# A minibinder against the basic phospholipase A2 CoaTx-II

The starting design is a helical minibinder of 75 residues that rests mainly its first and fourth helices against its target, the basic phospholipase A2 CoaTx-II.

Target sequence: SLVELGKMILQETGKNAIPSYGFYGCNCGWGGRGKPKDATDRCCFVHKCCYKKLTDCDPKTDIYSYSWKNKTIICDVNNPCLKEMCECDKAVAICLRENLDTYNKKYRIYPKFLCKKPDTC

Starting binder: MNQDAKNIVDLLIELSDLFLEDGFISKAKADKAKRKLRKLRRNPNGTLKQGFKIVYEAVKDTPLAQQVMGYVRAV

Folding the sequences together gives this model.
Amino acid sequence: SLVELGKMILQETGKNAIPSYGFYGCNCGWGGRGKPKDATDRCCFVHKCCYKKLTDCDPKTDIYSYSWKNKTIICDVNNPCLKEMCECDKAVAICLRENLDTYNKKYRIYPKFLCKKPDTC
Amino acid sequence: MNQDAKNIVDLLIELSDLFLEDGFISKAKADKAKRKLRKLRRNPNGTLKQGFKIVYEAVKDTPLAQQVMGYVRAV
Repeated sequence: SLVELGKMILQETGKNAIPSYGFYGCNCGWGGRGKPKDATDRCCFVHKCCYKKLTDCDPKTDIYSYSWKNKTIICDVNNPCLKEMCECDKAVAICLRENLDTYNKKYRIYPKFLCKKPDTC
Repeated sequence: MNQDAKNIVDLLIELSDLFLEDGFISKAKADKAKRKLRKLRRNPNGTLKQGFKIVYEAVKDTPLAQQVMGYVRAV
């Protein structure tokens, strides 16, 4: 759920998810996809494409457990859909960390109507 | 509300300040949202949905309205 994703983002990036990523670019936060503004935004584009593969669980509300061991997110949940969801969330948290060097404050709160049509997943 | 929810409400307070800083809402709207969020934080029956609804009221006349409503519906 939003809670697990937010915790993972904080663990990987050191940034609080909602203020730093909740409205970032065309793809970070709630809503559809748009043409990514930068690498950080592209992380979120890929994350939304990852969620589209989920068939038997709801990323908005479904809760899963994961472990934080040796500064690593471990998706040890047994349910197949929840494990896939956990892996989507882990992947975006890592991607956001890897692209902190190009994080741009001008995209931090970005109105979606400025976004061009996205590529397909 | 539980501690995870209280932590998220604290982030909504920070978010209200960012909306003000970037020029999306007035100081009056940001201050009102923060007052309501602090009161919600102290409410044992408070919910995250209520928190995002408070933020929605601050931004409903701005381009951010649909995104915030998305969060309201998700929680």

Along binder helix 1, L11, L15, L18 and F19 cover a surface formed by target N16, P19, F23, R108 and I109, while binder E21 and D22 make salt bridges with target R108. Helix 4 also meets target F23 and extends to W30. Two binder loop residues, F24 and P63, lie against target P111.

All structures and binding effects described here are computed, not measured. Each mutant is compared with the parent sequence, meaning the best design up to that point.

## Helix 4 and its neighbors

The Y71L form of the binder is predicted to grip the target far less tightly. On helix 4, Y71 lies against target F23, G29 and W30 and hydrogen-bonds to the backbone of target G22 and W30. Leucine has neither the ring nor the hydroxyl, but the mutant cannot be placed reliably on the target, so the cause is uncertain. Y71 stays.

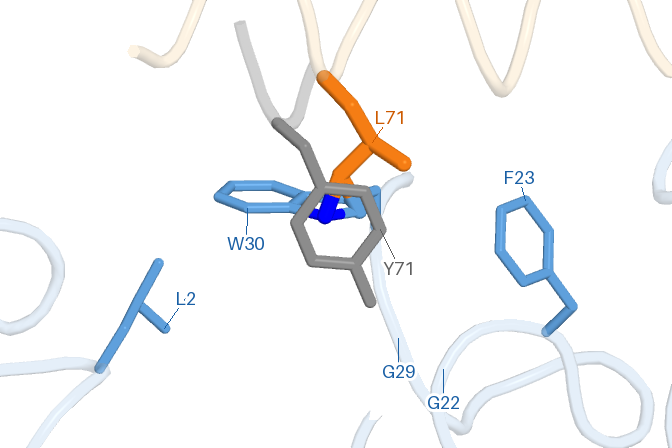
Y71L beside target L2, G22, F23, G29 and W30, with the old side chain gray, the new one orange and target residues blue. Throughout, dashed lines are the polar contacts of just the one model drawn; some don't hold up in repeat predictions, and the text doesn't count them.

If P63V is engineered into the binder, the target is expected to find it a tighter partner. This loop position touches target P111 and F113 both before and after, so the contacts alone do not explain the gain. Valine may fit the nonpolar patch better, or removing proline may relax the loop. V63 is carried forward.

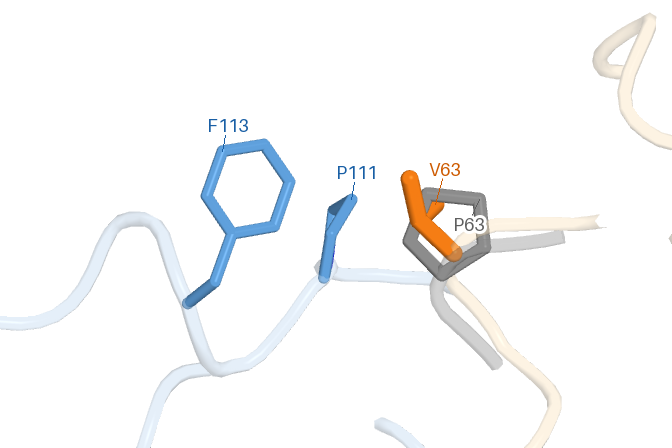
P63V beside target P111 and F113.

Once F52W is made, the binder is predicted to hold the target more tightly than the parent sequence does. From helix 3, phenylalanine only grazes target I18, whereas tryptophan settles against both I18 and F23. The larger ring probably buries more of this hydrophobic surface. Although binder A74 loses a contact with target K60, W52 joins the parent sequence.

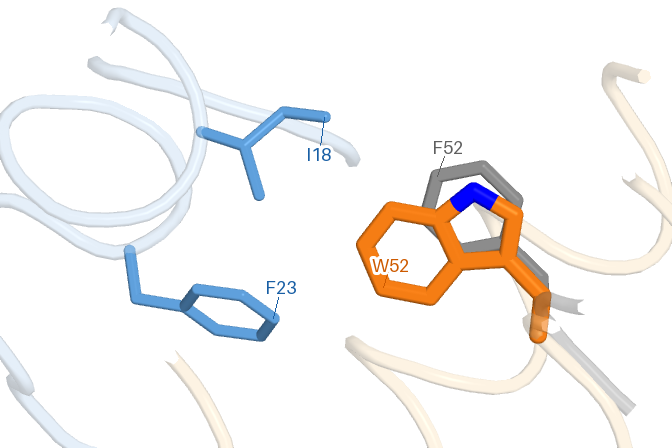
F52W beside target I18 and F23.

Y71L, repeated with V63 and W52 in place, is a probable impairment, and the predicted loss is large. Leucine still reaches target F23 and W30, but contact with G22 and both backbone hydrogen bonds disappear. Binder Q67 also loses a hydrogen bond that it makes to the backbone of target Y110 in the parent sequence, suggesting a disturbance along helix 4. Tyrosine is retained.

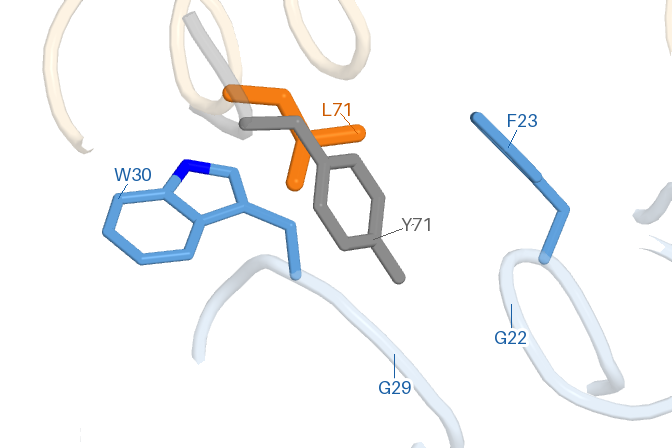
Y71L beside target G22, F23, G29 and W30.

## The middle of helix 1

For L15R, the computed verdict is strongly detrimental. Binder L15 rests on target F23, and the mutant has no dependable bound arrangement. A likely reason is that a long, charged side chain is difficult to accommodate in a close nonpolar contact. The substitution is dropped.

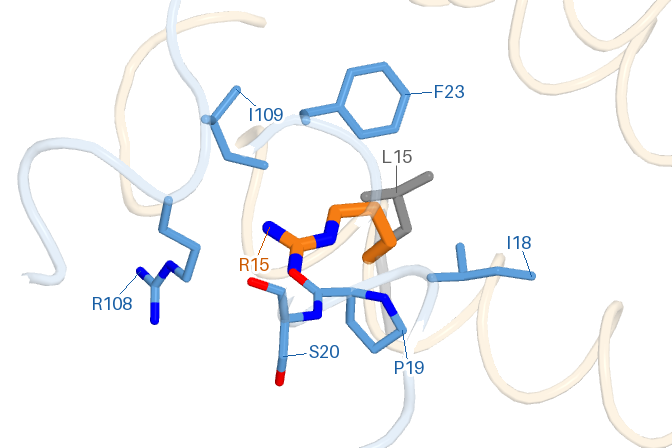
L15R laid onto the parent's pose, among target I18, P19, S20, F23, R108 and I109.

L15W yields a binder predicted to grip far less firmly than the parent sequence, again without a trustworthy pose. Tryptophan is hydrophobic, so charge cannot account for both results. The space beside target F23 may simply suit leucine and exclude larger side chains. L15 remains.

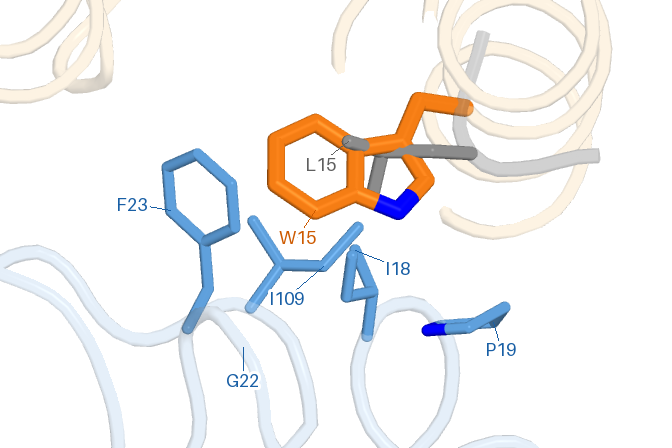
L15W among target I18, P19, G22, F23 and I109.

## The flanks at target W30 and I18

The G70N form is modelled to grip the target about as tightly as the parent sequence. Glycine on helix 4 scarcely reaches target W30, and asparagine supplies a side chain that lies against it. The added contact brings no clear advantage, and G70 stays.

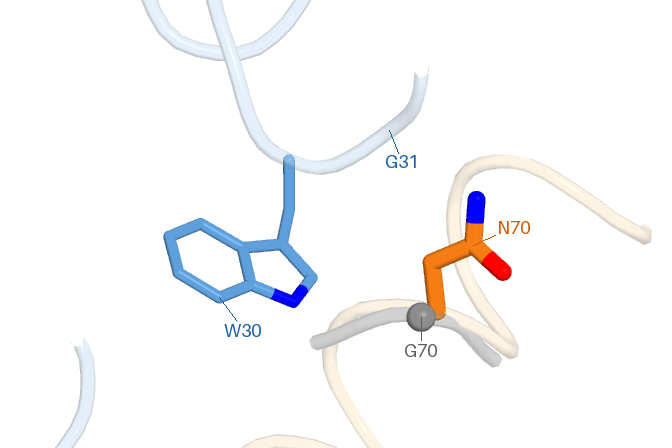
G70N beside target W30 and G31.

With L11E engineered into helix 1, the target is predicted to find the binder a tighter partner. Glutamate keeps leucine's contacts with target N16 and P19, adds I18, and hydrogen-bonds to the backbone of A17 and I18. These two residues begin a target helix, where backbone NH groups typically lack partners, so a carboxylate plausibly caps it.

Elsewhere, binder D4 gains a salt bridge with target K7, binder L12 meets target I18, and binder E14 hydrogen-bonds to target N16. E11 is carried forward with V63 and W52.

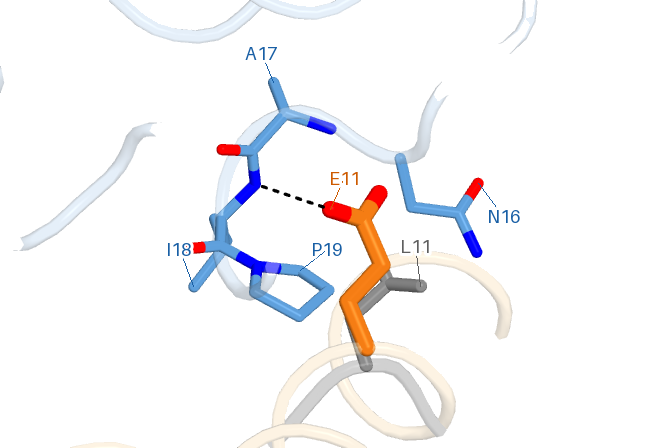
L11E beside target N16, A17, I18 and P19.

Once G70N is made in this new parent sequence, the expected grip is still about the same. Asparagine now hydrogen-bonds to the backbone of target W30 as well as touching that residue, and binder Y71 picks up target L2. The new bond may only repay the cost of taking the amide out of water. It is not adopted.

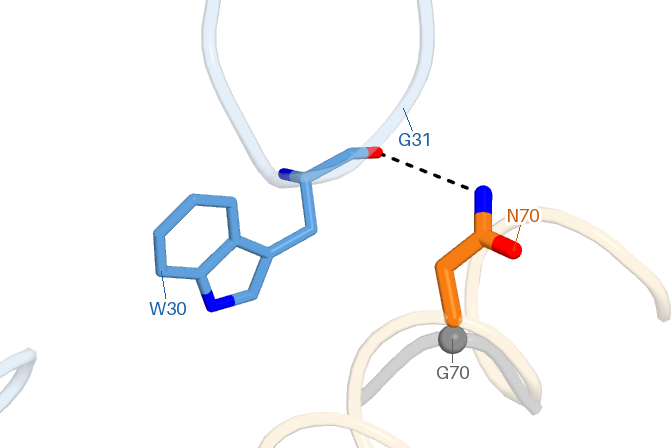
G70N with target W30 and G31.

Y71W is, by prediction, a probable wash. Tryptophan covers the same target residues as tyrosine, G22, F23, G29 and W30, but gives up the hydrogen bond to the G22 backbone. That bond therefore appears dispensable in this parent sequence, which keeps Y71.

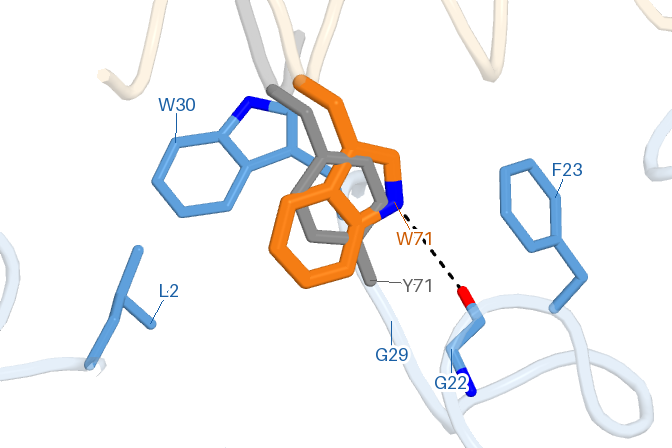
Y71W among target L2, G22, F23, G29 and W30.

The computed verdict on E11I is strongly detrimental. Isoleucine still touches target N16, I18 and P19, but its side chain cannot hydrogen-bond to the backbone of A17 and I18. The contacts that binder D4, L12 and E14 gained with glutamate vanish too. Packing alone seems insufficient here, and E11 is retained.

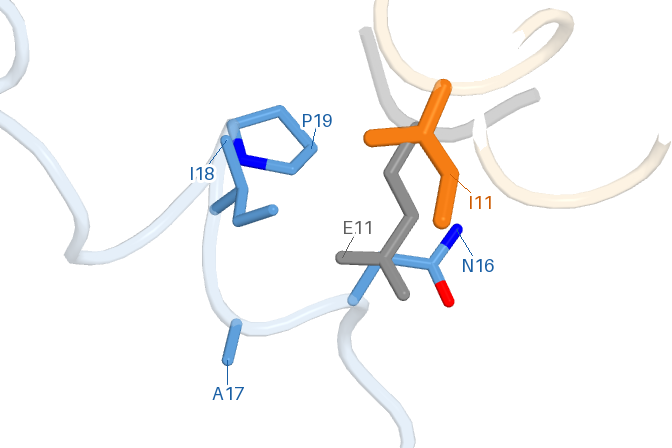
E11I beside target N16, A17, I18 and P19.

## The target segment from R108 to F113

L18V yields a binder expected to grip about as firmly as the parent sequence. The shorter helix 1 side chain stays on target R108 and exchanges target P19 for I109, while binder L15 takes up contact with P19. This redistribution may explain why little changes. L18 stays.

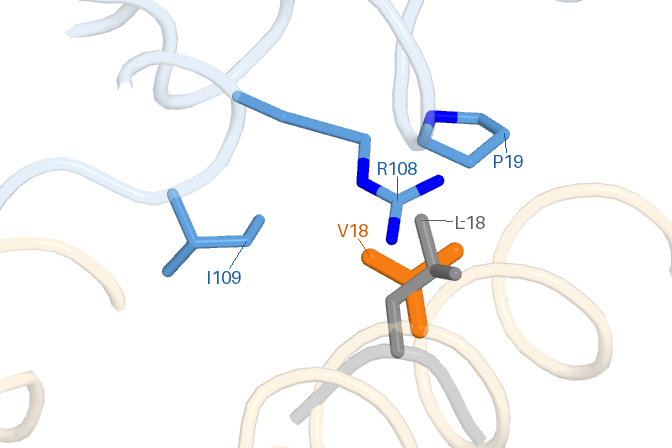
L18V beside target P19, R108 and I109.

The Q67F form is predicted to hold the target far less tightly. On helix 4, glutamine lies against target F23 and K112 and hydrogen-bonds to the backbone of Y110 and K112. Phenylalanine preserves the packing but neither bond, and binder F24 and V63 both lose touch with target P111. The amide probably helps seat this target segment in a way a bulky ring cannot. Q67 is kept.

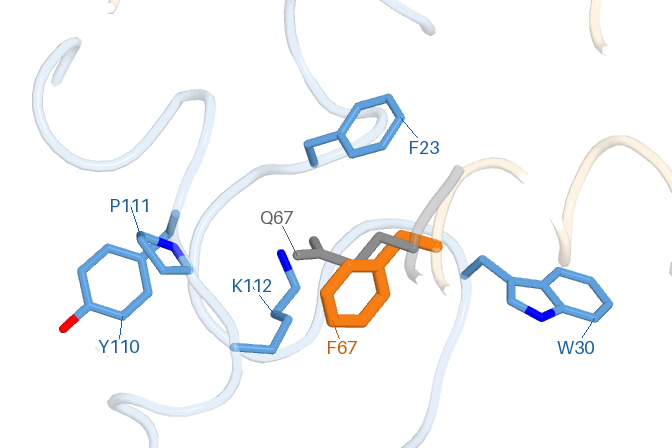
Q67F among target F23, W30, Y110, P111 and K112.

If D22E is introduced into helix 1, the target is expected to find an essentially unchanged partner. The longer acid keeps the salt bridge with target R108, and binder L18 gains contact with target I109. Binder Q67 loses both its hydrogen bonds to the target backbone, which cautions against blaming those bonds alone for the Q67F result. D22 remains.

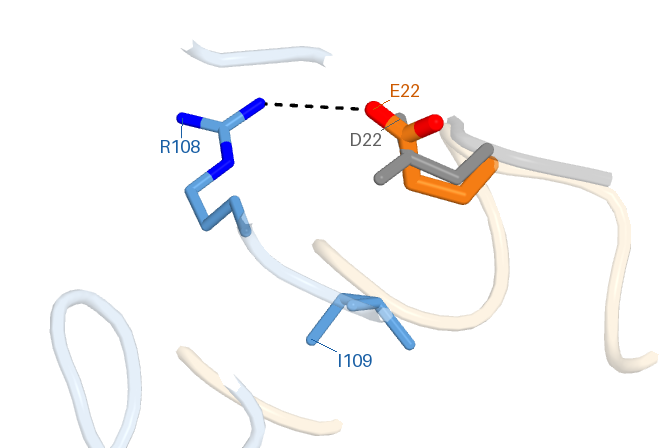
D22E beside target R108 and I109.

Once V63I is made, the modelled grip is about that of the parent sequence. Both branched side chains sit on target P111 and F113, and isoleucine's extra carbon finds no new partner. V63 is retained.

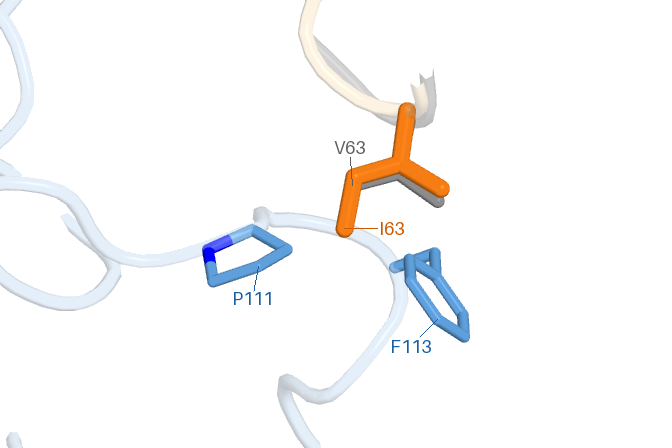
V63I beside target P111 and F113.

F24W is also predicted to be a wash. Either ring in this binder loop covers target I109 and P111. Unlike the same exchange at binder position 52, the enlargement reaches no additional residue, and F24 stays.

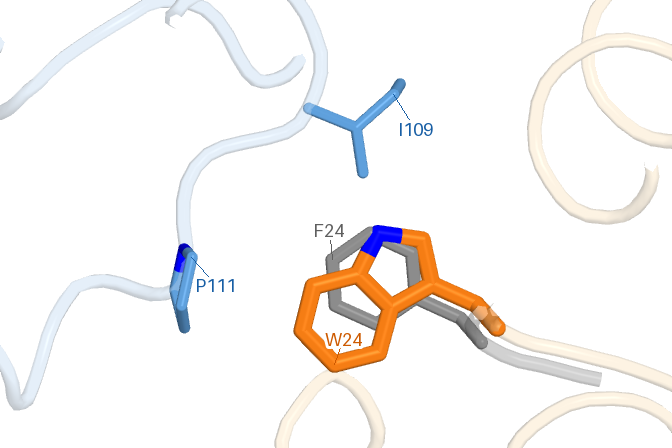
F24W beside target I109 and P111.

## Backbone and side chains around target I18 and W30

For E11Q, the computed verdict is inconsequential. Glutamine reproduces the packing against target N16, I18 and P19 and the hydrogen bonds to the backbone of A17 and I18. Set beside leucine and isoleucine, this suggests that accepting hydrogen bonds matters more than carrying a charge. The parent sequence keeps E11.

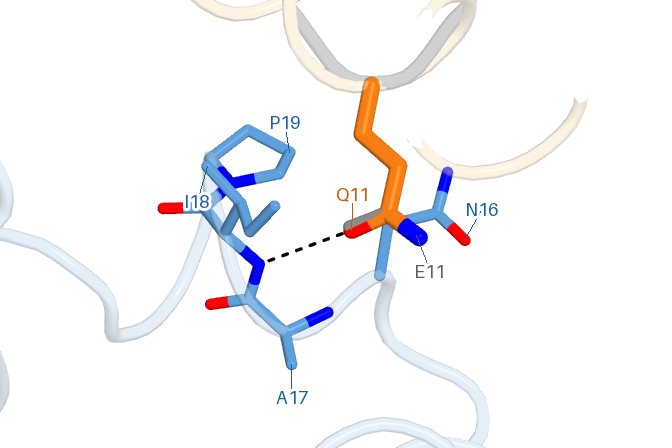
E11Q beside target N16, A17, I18 and P19.

G70V yields a binder with about the same predicted grip as the parent sequence. Valine leans on target W30, which glycine hardly touches, yet this nonpolar contact helps no more than asparagine's does. G70 remains.

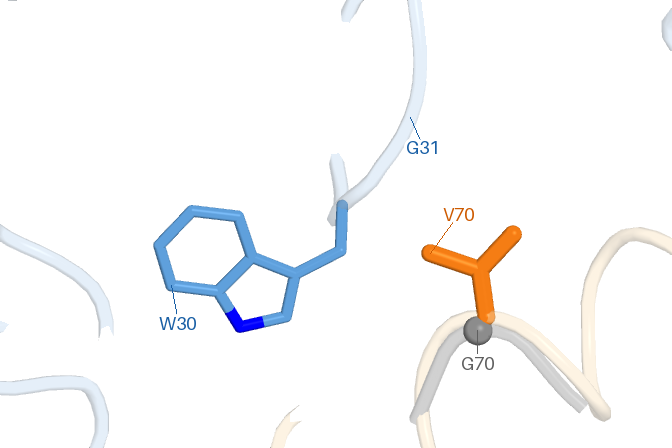
G70V beside target W30 and G31.

The Y71V form is likewise predicted to grip about as tightly, and it is not adopted. Valine retains only target W30, losing G22, F23, G29 and the backbone hydrogen bond. Binder Q67 loses its bond to target Y110, while binder L15 gains target P19.

The contacts do not explain why valine is tolerated when leucine is so costly. Both Y71L mutants lack E11, so the surrounding sequence may matter as well as side-chain shape.

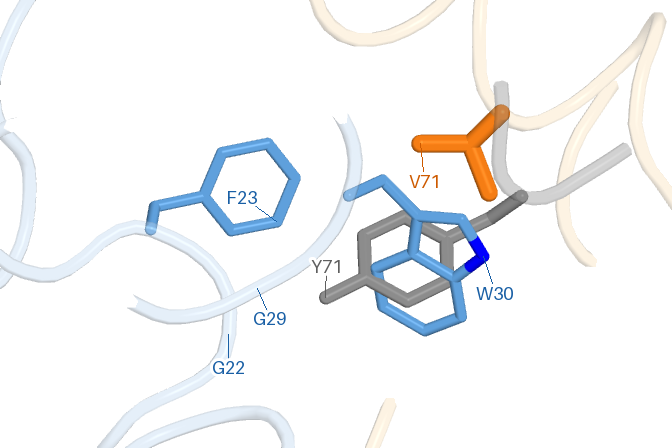
Y71V beside target G22, F23, G29 and W30.

## The interface as a whole

The best design combines L11E, F52W and P63V. Its interface is modelled with confidence, and it is predicted to bind far better than the starting design.

Final binder: MNQDAKNIVDELIELSDLFLEDGFISKAKADKAKRKLRKLRRNPNGTLKQGWKIVYEAVKDTVLAQQVMGYVRAV

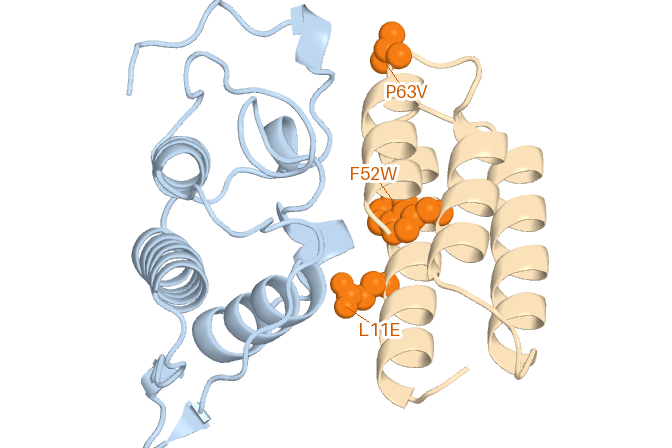
The final complex, with the target pale blue, the binder pale orange and side chains that differ from the start as orange spheres.

The predictions favor a hydrophobic center over target I18, F23 and I109, with polar side chains placed where the target offers its backbone. In the binder, this means leucine at 15, tryptophan at 52 and a branched valine or isoleucine at 63 against target P111 and F113. It also means glutamate or glutamine at 11, facing the backbone of target A17 and I18, and glutamine at 67, facing that of target Y110 and K112.

Binder position 71 accepts tyrosine, tryptophan or valine in the final background, and either acid at 22 pairs with target R108. Extra bulk at binder positions 24 and 70, or less at 18, brings no expected gain. The predictions argue against arginine or tryptophan at 15, leucine or isoleucine at 11, phenylalanine at 67 and, in the backgrounds tested, leucine at 71.